# Mutating an antibody Fv against a Bastillevirus DUF7349 protein

The target was the DUF7349 domain-containing protein from Bastillevirus.

Target sequence: MLIGERVAGKVVATVLGQVTFNEKGEAEGLTDEQEQSLAHIGGFTYIAPEVKEEPKQKAAPKSKPKPAPKKGE

Starting Fv, numbered sequentially along each chain: VH: QITLKESGPTLVKPTQTLTLTCTFSGFSISSKFMSISWIRQPPGKALEWLASIFSLNKKVYNPSLKSRLTVTKDTSKNQVVLTMTNMDPVDTATYYCARFLFGGFGYWGQGTLVTVSS VL: DIQMTQSPSSLSTSVGDRVTITCRASQDISFFIAWYQQKPGKAPKLLIYDYNKRASGVASRFSGSGSGTDFTFTISSLQPEDVATYFCQQTLNYPFTFGQGTKLEIK

Predicted starting complex, target first:
Amino acid sequence: MLIGERVAGKVVATVLGQVTFNEKGEAEGLTDEQEQSLAHIGGFTYIAPEVKEEPKQKAAPKSKPKPAPKKGE
Amino acid sequence: QITLKESGPTLVKPTQTLTLTCTFSGFSISSKFMSISWIRQPPGKALEWLASIFSLNKKVYNPSLKSRLTVTKDTSKNQVVLTMTNMDPVDTATYYCARFLFGGFGYWGQGTLVTVSS
Amino acid sequence: DIQMTQSPSSLSTSVGDRVTITCRASQDISFFIAWYQQKPGKAPKLLIYDYNKRASGVASRFSGSGSGTDFTFTISSLQPEDVATYFCQQTLNYPFTFGQGTKLEIK
């Protein structure tokens, strides 16, 4: 999602046309690719969609014992 | 190398329709970051934005002039065309096409002076 | 529409002097302002965008500051080639609007 805190609640002119930011400063009505294309503008921050939680990388995860077999037996 | 150049008549009579063409090179009008704008400047006065056209054929017009303006694009020729109806002597100005990029108009044509006179 | 009021309308100063030009927006434009230089018979040249960022190839003596409604453009040490008219423009929303310009001359 694209965040523009200093333009919360405003309509902003961009190379994509007018973009509305809600009161939380979140851009509305754009695809993720469109949001990324505007991320270079100062004061805007692009936050990638949550991919899934598997990237908890702080600690080396212990190998998950996924019982290969589910134990069919 | 990015360039823009305006072409069209330099003298127009009152009530006539002005048609100006912006020919550009160094980028495609189908580029995802494309916006071409028309901006005019009466002699000795401030710049006035007229209209913009975007890569997805969106168009925005200056509301004070919207009923008189039409902007179109021709992708095969890398051209954008401005049409302005019912010209009046107060419309005498240098007309520019320009590309908006990164928070400002970074690329401009050289401009063409259009004089509206009998 | 957002009005941009620029001052002064003209300025005459000496080579090496610091030049300051201001623009006031009629409503909050956050940081969405650009500054242009225009020499006679030429198209405007973008100098500053997003209030304080220099466009590519623009000399470091040109800078911008401000926020909200009050913005300042500065030339730290005037050079002979800086004789021109300077304009601000709000880039927040349509219709885009420009200041009336400041004509800068050397004494």

All structures and binding outcomes here were computational estimates, and none was measured.

## Light-chain N93S+Y94F

Once light-chain N93S+Y94F was in the sequence, predicted affinity was higher. The starting Fv could not be placed reliably on the target, but this candidate could. In CDR-L3, F94 lay against target strand residues A13 and Q18, while S93 only grazed target V11 and A13. Removing the tyrosine hydroxyl may have suited the nonpolar surface at A13, although neither mutation was tested alone. This candidate became the parent.

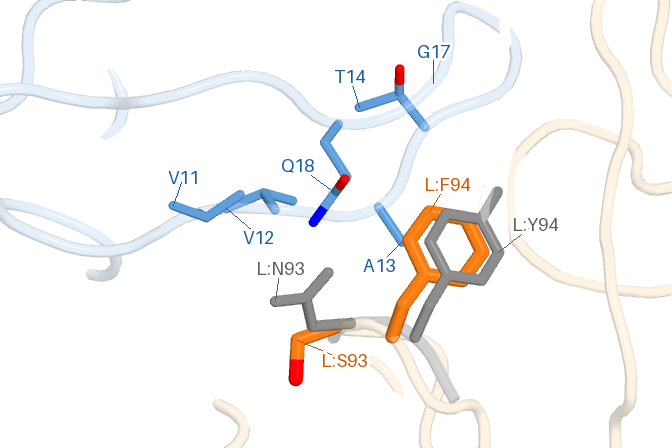
Light-chain N93S+Y94F near target V11, A13 and Q18, with old side chains gray, new ones orange and target residues blue. Throughout, dashed lines are the polar contacts of just the one model drawn; a bond that most other predictions lack is treated as absent in the text.

## Light-chain F32L+L92P

Light-chain F32L+L92P was evaluated and predicted to bind far more weakly than the parent. Light-chain F32 had rested on the hydrophobic target residues V7, I41 and F44. Light-chain L92 had contacted target V12 and hydrogen-bonded to target A13, backbone to backbone. The candidate had no reliable binding geometry. Leucine may have covered the patch less well, and proline, which restricts the backbone and lacks an amide hydrogen, may have disrupted the pairing.

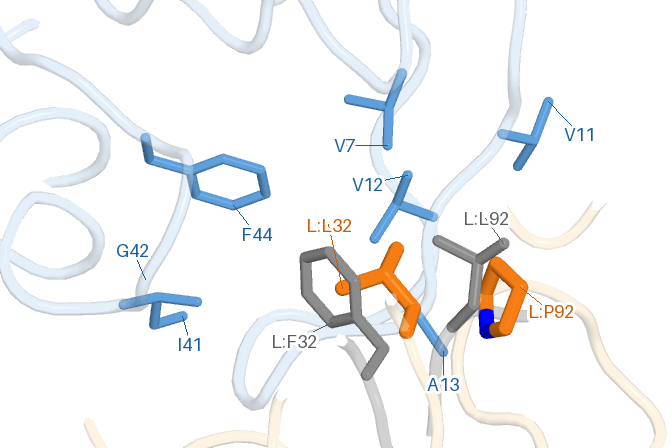
Light-chain F32L+L92P with target V7, V12, A13, I41 and F44.

## Heavy-chain V60A + light-chain F94H

In the mutant with heavy-chain V60A + light-chain F94H, predicted binding was roughly preserved. The shorter alanine lost valine's contact with target Q18, but histidine stayed against target A13 and hydrogen-bonded to Q18. Heavy-chain S35 also gained contact with target V15. These changes may have offset one another, and the parent was kept.

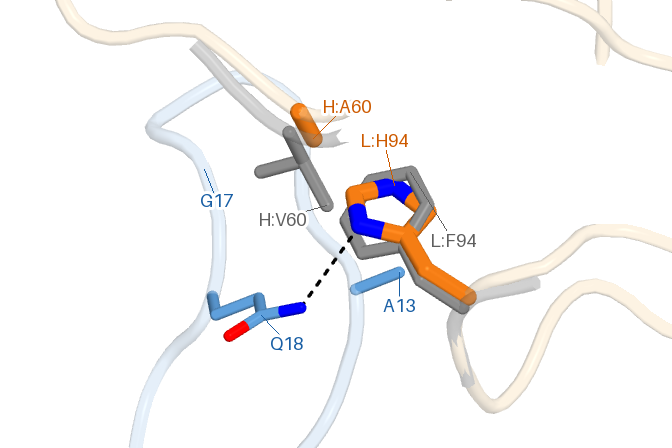
Heavy-chain V60A + light-chain F94H beside target A13, G17 and Q18.

## Heavy-chain L101A + light-chain F94G

With heavy-chain L101A + light-chain F94G in place, computed affinity was lower than the parent's. Heavy-chain L101 had only brushed target V15, whereas the light-chain F94 ring had covered target A13 and Q18. No dependable complex emerged. Trading that ring for a flexible glycine seemed the likelier cause, though the mutations were not separated.

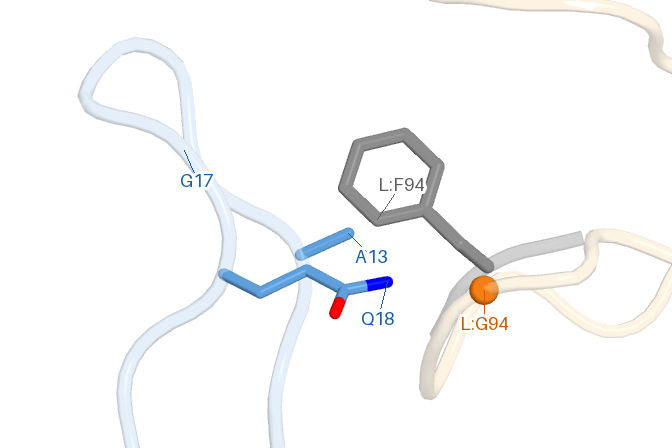
Light-chain F94G with target A13, G17 and Q18.

## Heavy-chain K32Y + light-chain F94L

The candidate with heavy-chain K32Y + light-chain F94L was expected to bind about as strongly as the parent. In CDR-H1, lysine's salt bridge to target E33 gave way to a tyrosine contact with target L16, and heavy-chain F33 and S35 picked up target V15. Light-chain L94 still met target A13 and Q18, suggesting that this site did not require an aromatic ring. Neither mutation was retained.

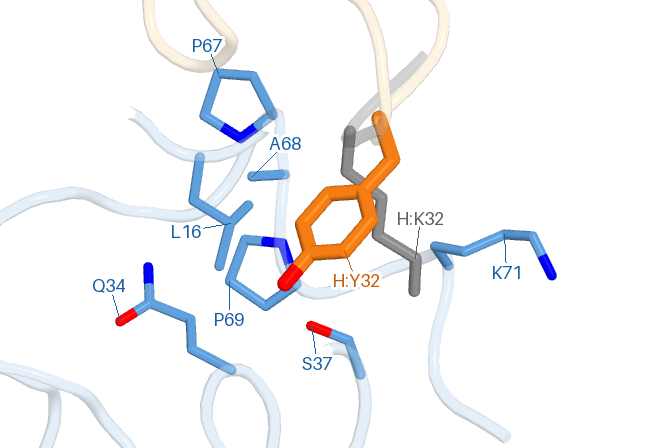
Heavy-chain K32Y near target L16, Q34 and S37, with the old binder laid onto the new pose.

## Light-chain F32L+L92N

Mutant light-chain F32L+L92N had diminished predicted binding relative to the parent. Its position on the target was uncertain. Asparagine could in principle have kept the backbone bond to target A13, perhaps explaining a milder loss than with proline, but it was a polar partner for target V12. Both candidates also removed the light-chain F32 ring from target V7, I41 and F44, which cast suspicion on F32L without isolating it.

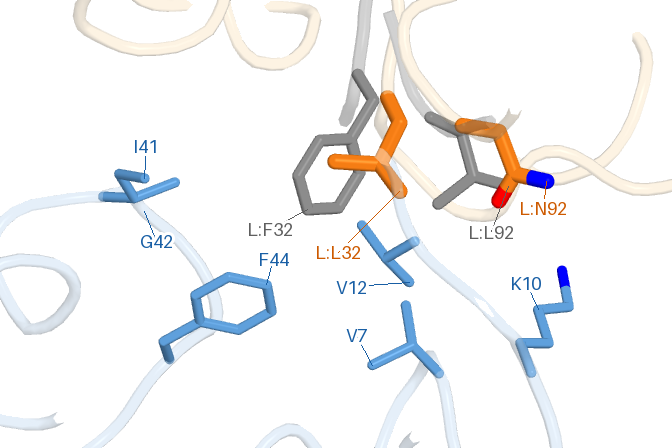
Light-chain F32L+L92N with target V7, V12, I41 and F44.

## Heavy-chain F54H + light-chain F94R

Once heavy-chain F54H + light-chain F94R was introduced, predicted affinity fell far below the parent's. Heavy-chain F54, in CDR-H2, had lain across the target loop at V15, L16 and G17, next to the light-chain F94 site at target A13 and Q18. The candidate gave no trustworthy pose. Placing a polar ring and a positive charge against this largely nonpolar stretch probably carried a desolvation cost.

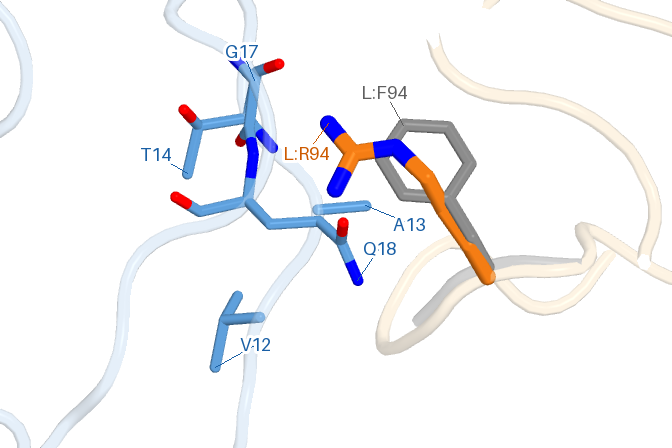
Light-chain F94R near target A13, G17 and Q18, with the variant laid onto the parent's pose.

## Heavy-chain V60T + light-chain F94S

On evaluation, heavy-chain V60T + light-chain F94S was predicted to bind more weakly than the parent. Both original residues had contacted target Q18, and the phenylalanine had also covered target A13. The new contacts could not be modelled with confidence. Threonine roughly keeps valine's shape, so the small, polar serine was the more plausible source of the loss.

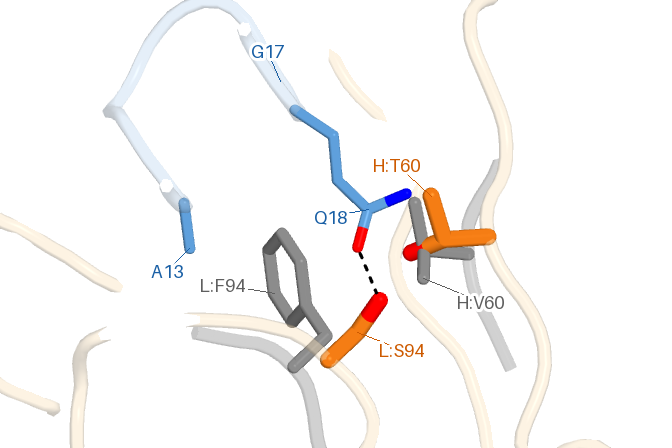
Heavy-chain V60T + light-chain F94S beside target A13, G17 and Q18.

## Heavy-chain F54I+L56S

In mutant heavy-chain F54I+L56S, computed binding was diminished, and the parent stayed. Heavy-chain L56 had made no consistent target contact, while F54 had spanned target V15, L16 and G17. The candidate lacked a convincing placement. Branched isoleucine, though hydrophobic, may have fitted that loop less well than a flat phenyl ring.

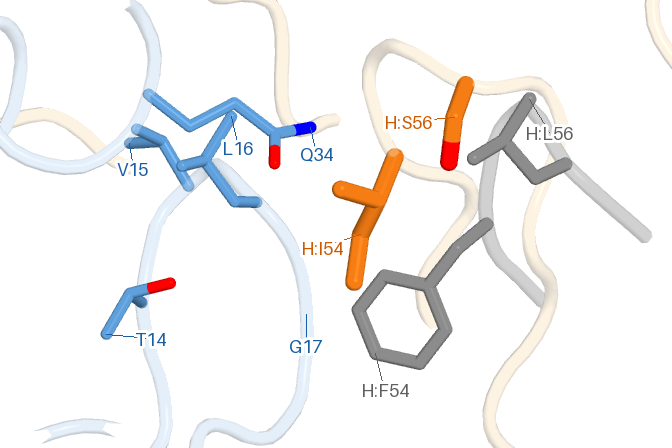
Heavy-chain F54I+L56S with target V15, L16 and G17.

## Heavy-chain M34I+L56S

Once heavy-chain M34I+L56S was in the sequence, predicted affinity was far higher than the parent's. The mutated residues' own contacts did not explain this: I34 skimmed target V15 as methionine had, and S56 made no lasting contact. Nearby, however, heavy-chain F33 gained target helix residues E33 and Q34, and heavy-chain S35 gained target V15. Isoleucine may have repositioned CDR-H1, although the credit belonged to the pair. The result also pointed to F54I as the liability in the preceding candidate. Both mutations entered the new parent.

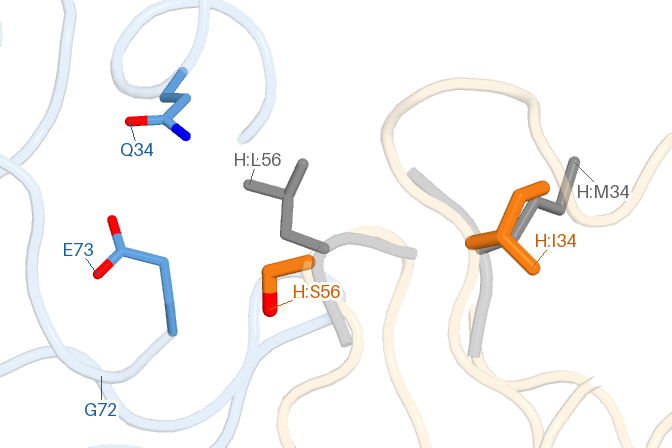
Heavy-chain M34I+L56S with target Q34, G72 and E73.

## Heavy-chain F33N + light-chain F31Y

Heavy-chain F33N + light-chain F31Y was evaluated, and its modelled binding about matched the parent's. Heavy-chain F33 had pressed against target L16, E33, Q34 and S37, whereas asparagine only brushed V15, L16 and S37. Light-chain position 31 exchanged packing at target G42 and G43 for a glancing contact with R6. The thinner contacts did not account for the even outcome. The parent was kept.

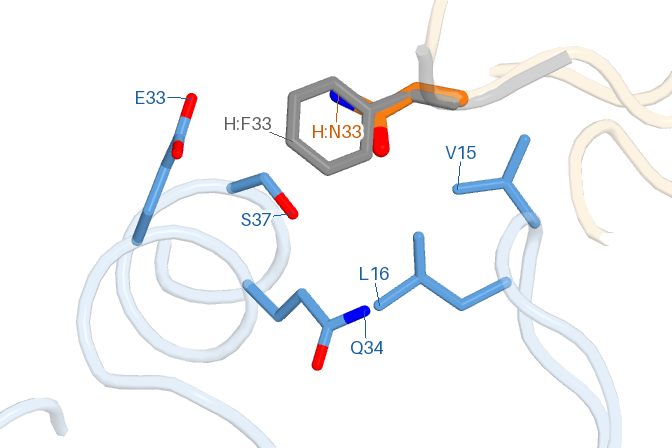
Heavy-chain F33N with target V15, L16, E33, Q34 and S37.

## Heavy-chain F100Y+F102N

Mutant heavy-chain F100Y+F102N showed enhanced predicted binding. In the parent's CDR-H3, F100 had scarcely reached target T14 and V15, and F102 had no stable partner. Now Y100 settled against target T14, while N102 hydrogen-bonded to the target V15 backbone and contacted V15 and I41. A compact amide may have fitted this loop where a bulky ring could not, though either mutation could have driven the gain. This candidate became the parent.

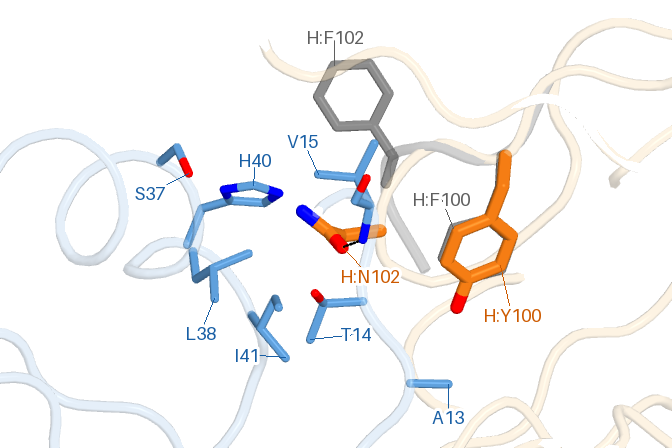
Heavy-chain F100Y+F102N near target T14, V15 and I41.

## Light-chain D50Q+L92Y

With light-chain D50Q+L92Y in the sequence, predicted affinity was essentially unchanged. In CDR-L2, Q50 kept the hydrogen bond to the target G42 backbone and added contact with I41. Light-chain Y92 kept the backbone pairing with target A13 but leaned on V7 instead of V12. Light-chain F32 made the opposite exchange, so the two apparently traded partners. Heavy-chain Y100 gained target V15, light-chain F94 gained target G17, and light-chain S30 lost target R6. The mutations were not carried forward.

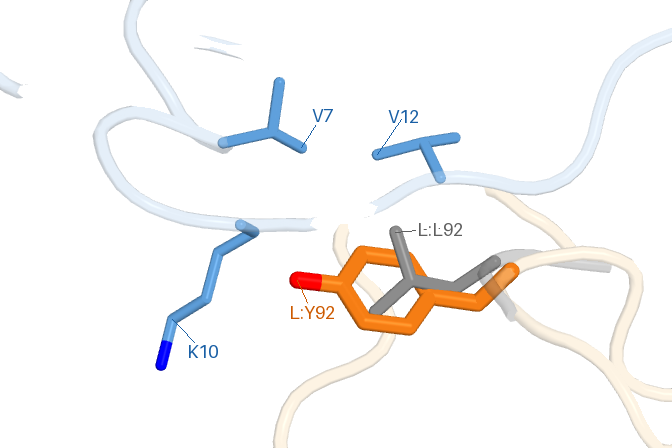
Light-chain L92Y with target V7, K10 and V12.

## Heavy-chain I34Q + light-chain S30T

The candidate with heavy-chain I34Q + light-chain S30T was computed to bind more weakly than the parent. Direct contacts explained little: glutamine still grazed target V15, and threonine still lay against target R6. Elsewhere, light-chain F31 gained target G42 and G43, while light-chain D50 lost its bond to the G42 backbone. Polar glutamine may have supported CDR-H1 less well than isoleucine. The parent was retained.

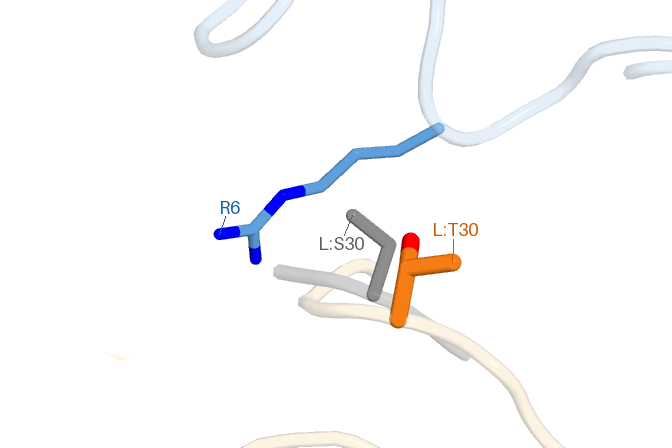
Light-chain S30T beside target R6.

## Heavy-chain F33R + light-chain D28G

In the mutant with heavy-chain F33R + light-chain D28G, predicted binding was approximately preserved. Arginine held on to target L16 and S37 but not E33 or Q34. Glycine gave up aspartate's salt bridge to target R6 and its backbone hydrogen bond to target K10, which it now only brushed. Light-chain D50 again lost its bond to target G42. The contacts did not show what made up for these losses, and the parent stayed.

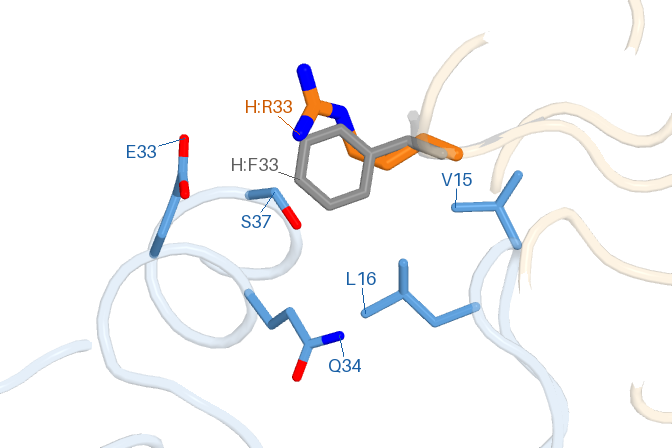
Heavy-chain F33R with target L16, E33, Q34 and S37.

## The final design and what the predictions favored

The best design carried heavy-chain M34I+L56S+F100Y+F102N and light-chain N93S+Y94F. Its predicted binding was far better than that of the starting Fv, and its interface was modelled with moderate confidence.

Final sequence: VH: QITLKESGPTLVKPTQTLTLTCTFSGFSISSKFISISWIRQPPGKALEWLASIFSSNKKVYNPSLKSRLTVTKDTSKNQVVLTMTNMDPVDTATYYCARYLNGGFGYWGQGTLVTVSS VL: DIQMTQSPSSLSTSVGDRVTITCRASQDISFFIAWYQQKPGKAPKLLIYDYNKRASGVASRFSGSGSGTDFTFTISSLQPEDVATYFCQQTLSFPFTFGQGTKLEIK

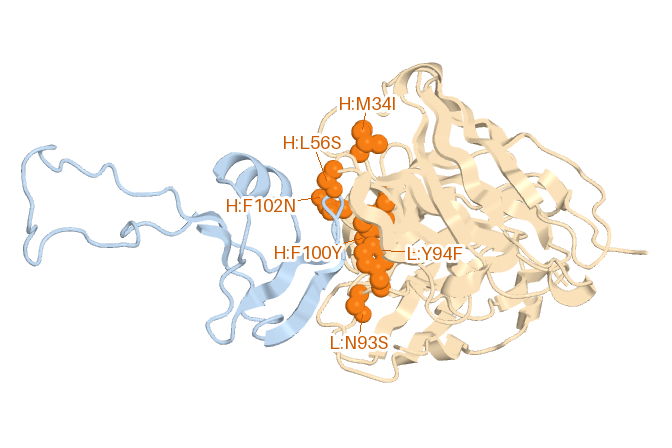
The final complex, with the target pale blue, the binder pale orange and side chains that differ from the start as orange spheres.

The predictions favored mostly nonpolar cover for the target stretch from V12 to Q18. That meant phenylalanine at heavy-chain 54 over target V15 to G17, and phenylalanine, leucine or histidine at light-chain 94 over target A13 and Q18, supported by light-chain F96 and heavy-chain V60. They also favored light-chain F32 on target V7, I41 and F44, with leucine or tyrosine at light-chain 92 pairing with the target A13 backbone. In the heavy chain, Y100 with N102 suited target T14, V15 and I41, and I34 with S56 appeared to help indirectly.

Heavy-chain F33 and the salt bridges from heavy-chain K32 and light-chain D28 could each be replaced with little predicted cost. Because every mutation came paired with another, the choices to avoid were inferred: glycine, serine or arginine at light-chain 94, leucine at light-chain 32 with proline or asparagine at 92, histidine or isoleucine at heavy-chain 54, and heavy-chain glutamine 34 combined with light-chain threonine 30.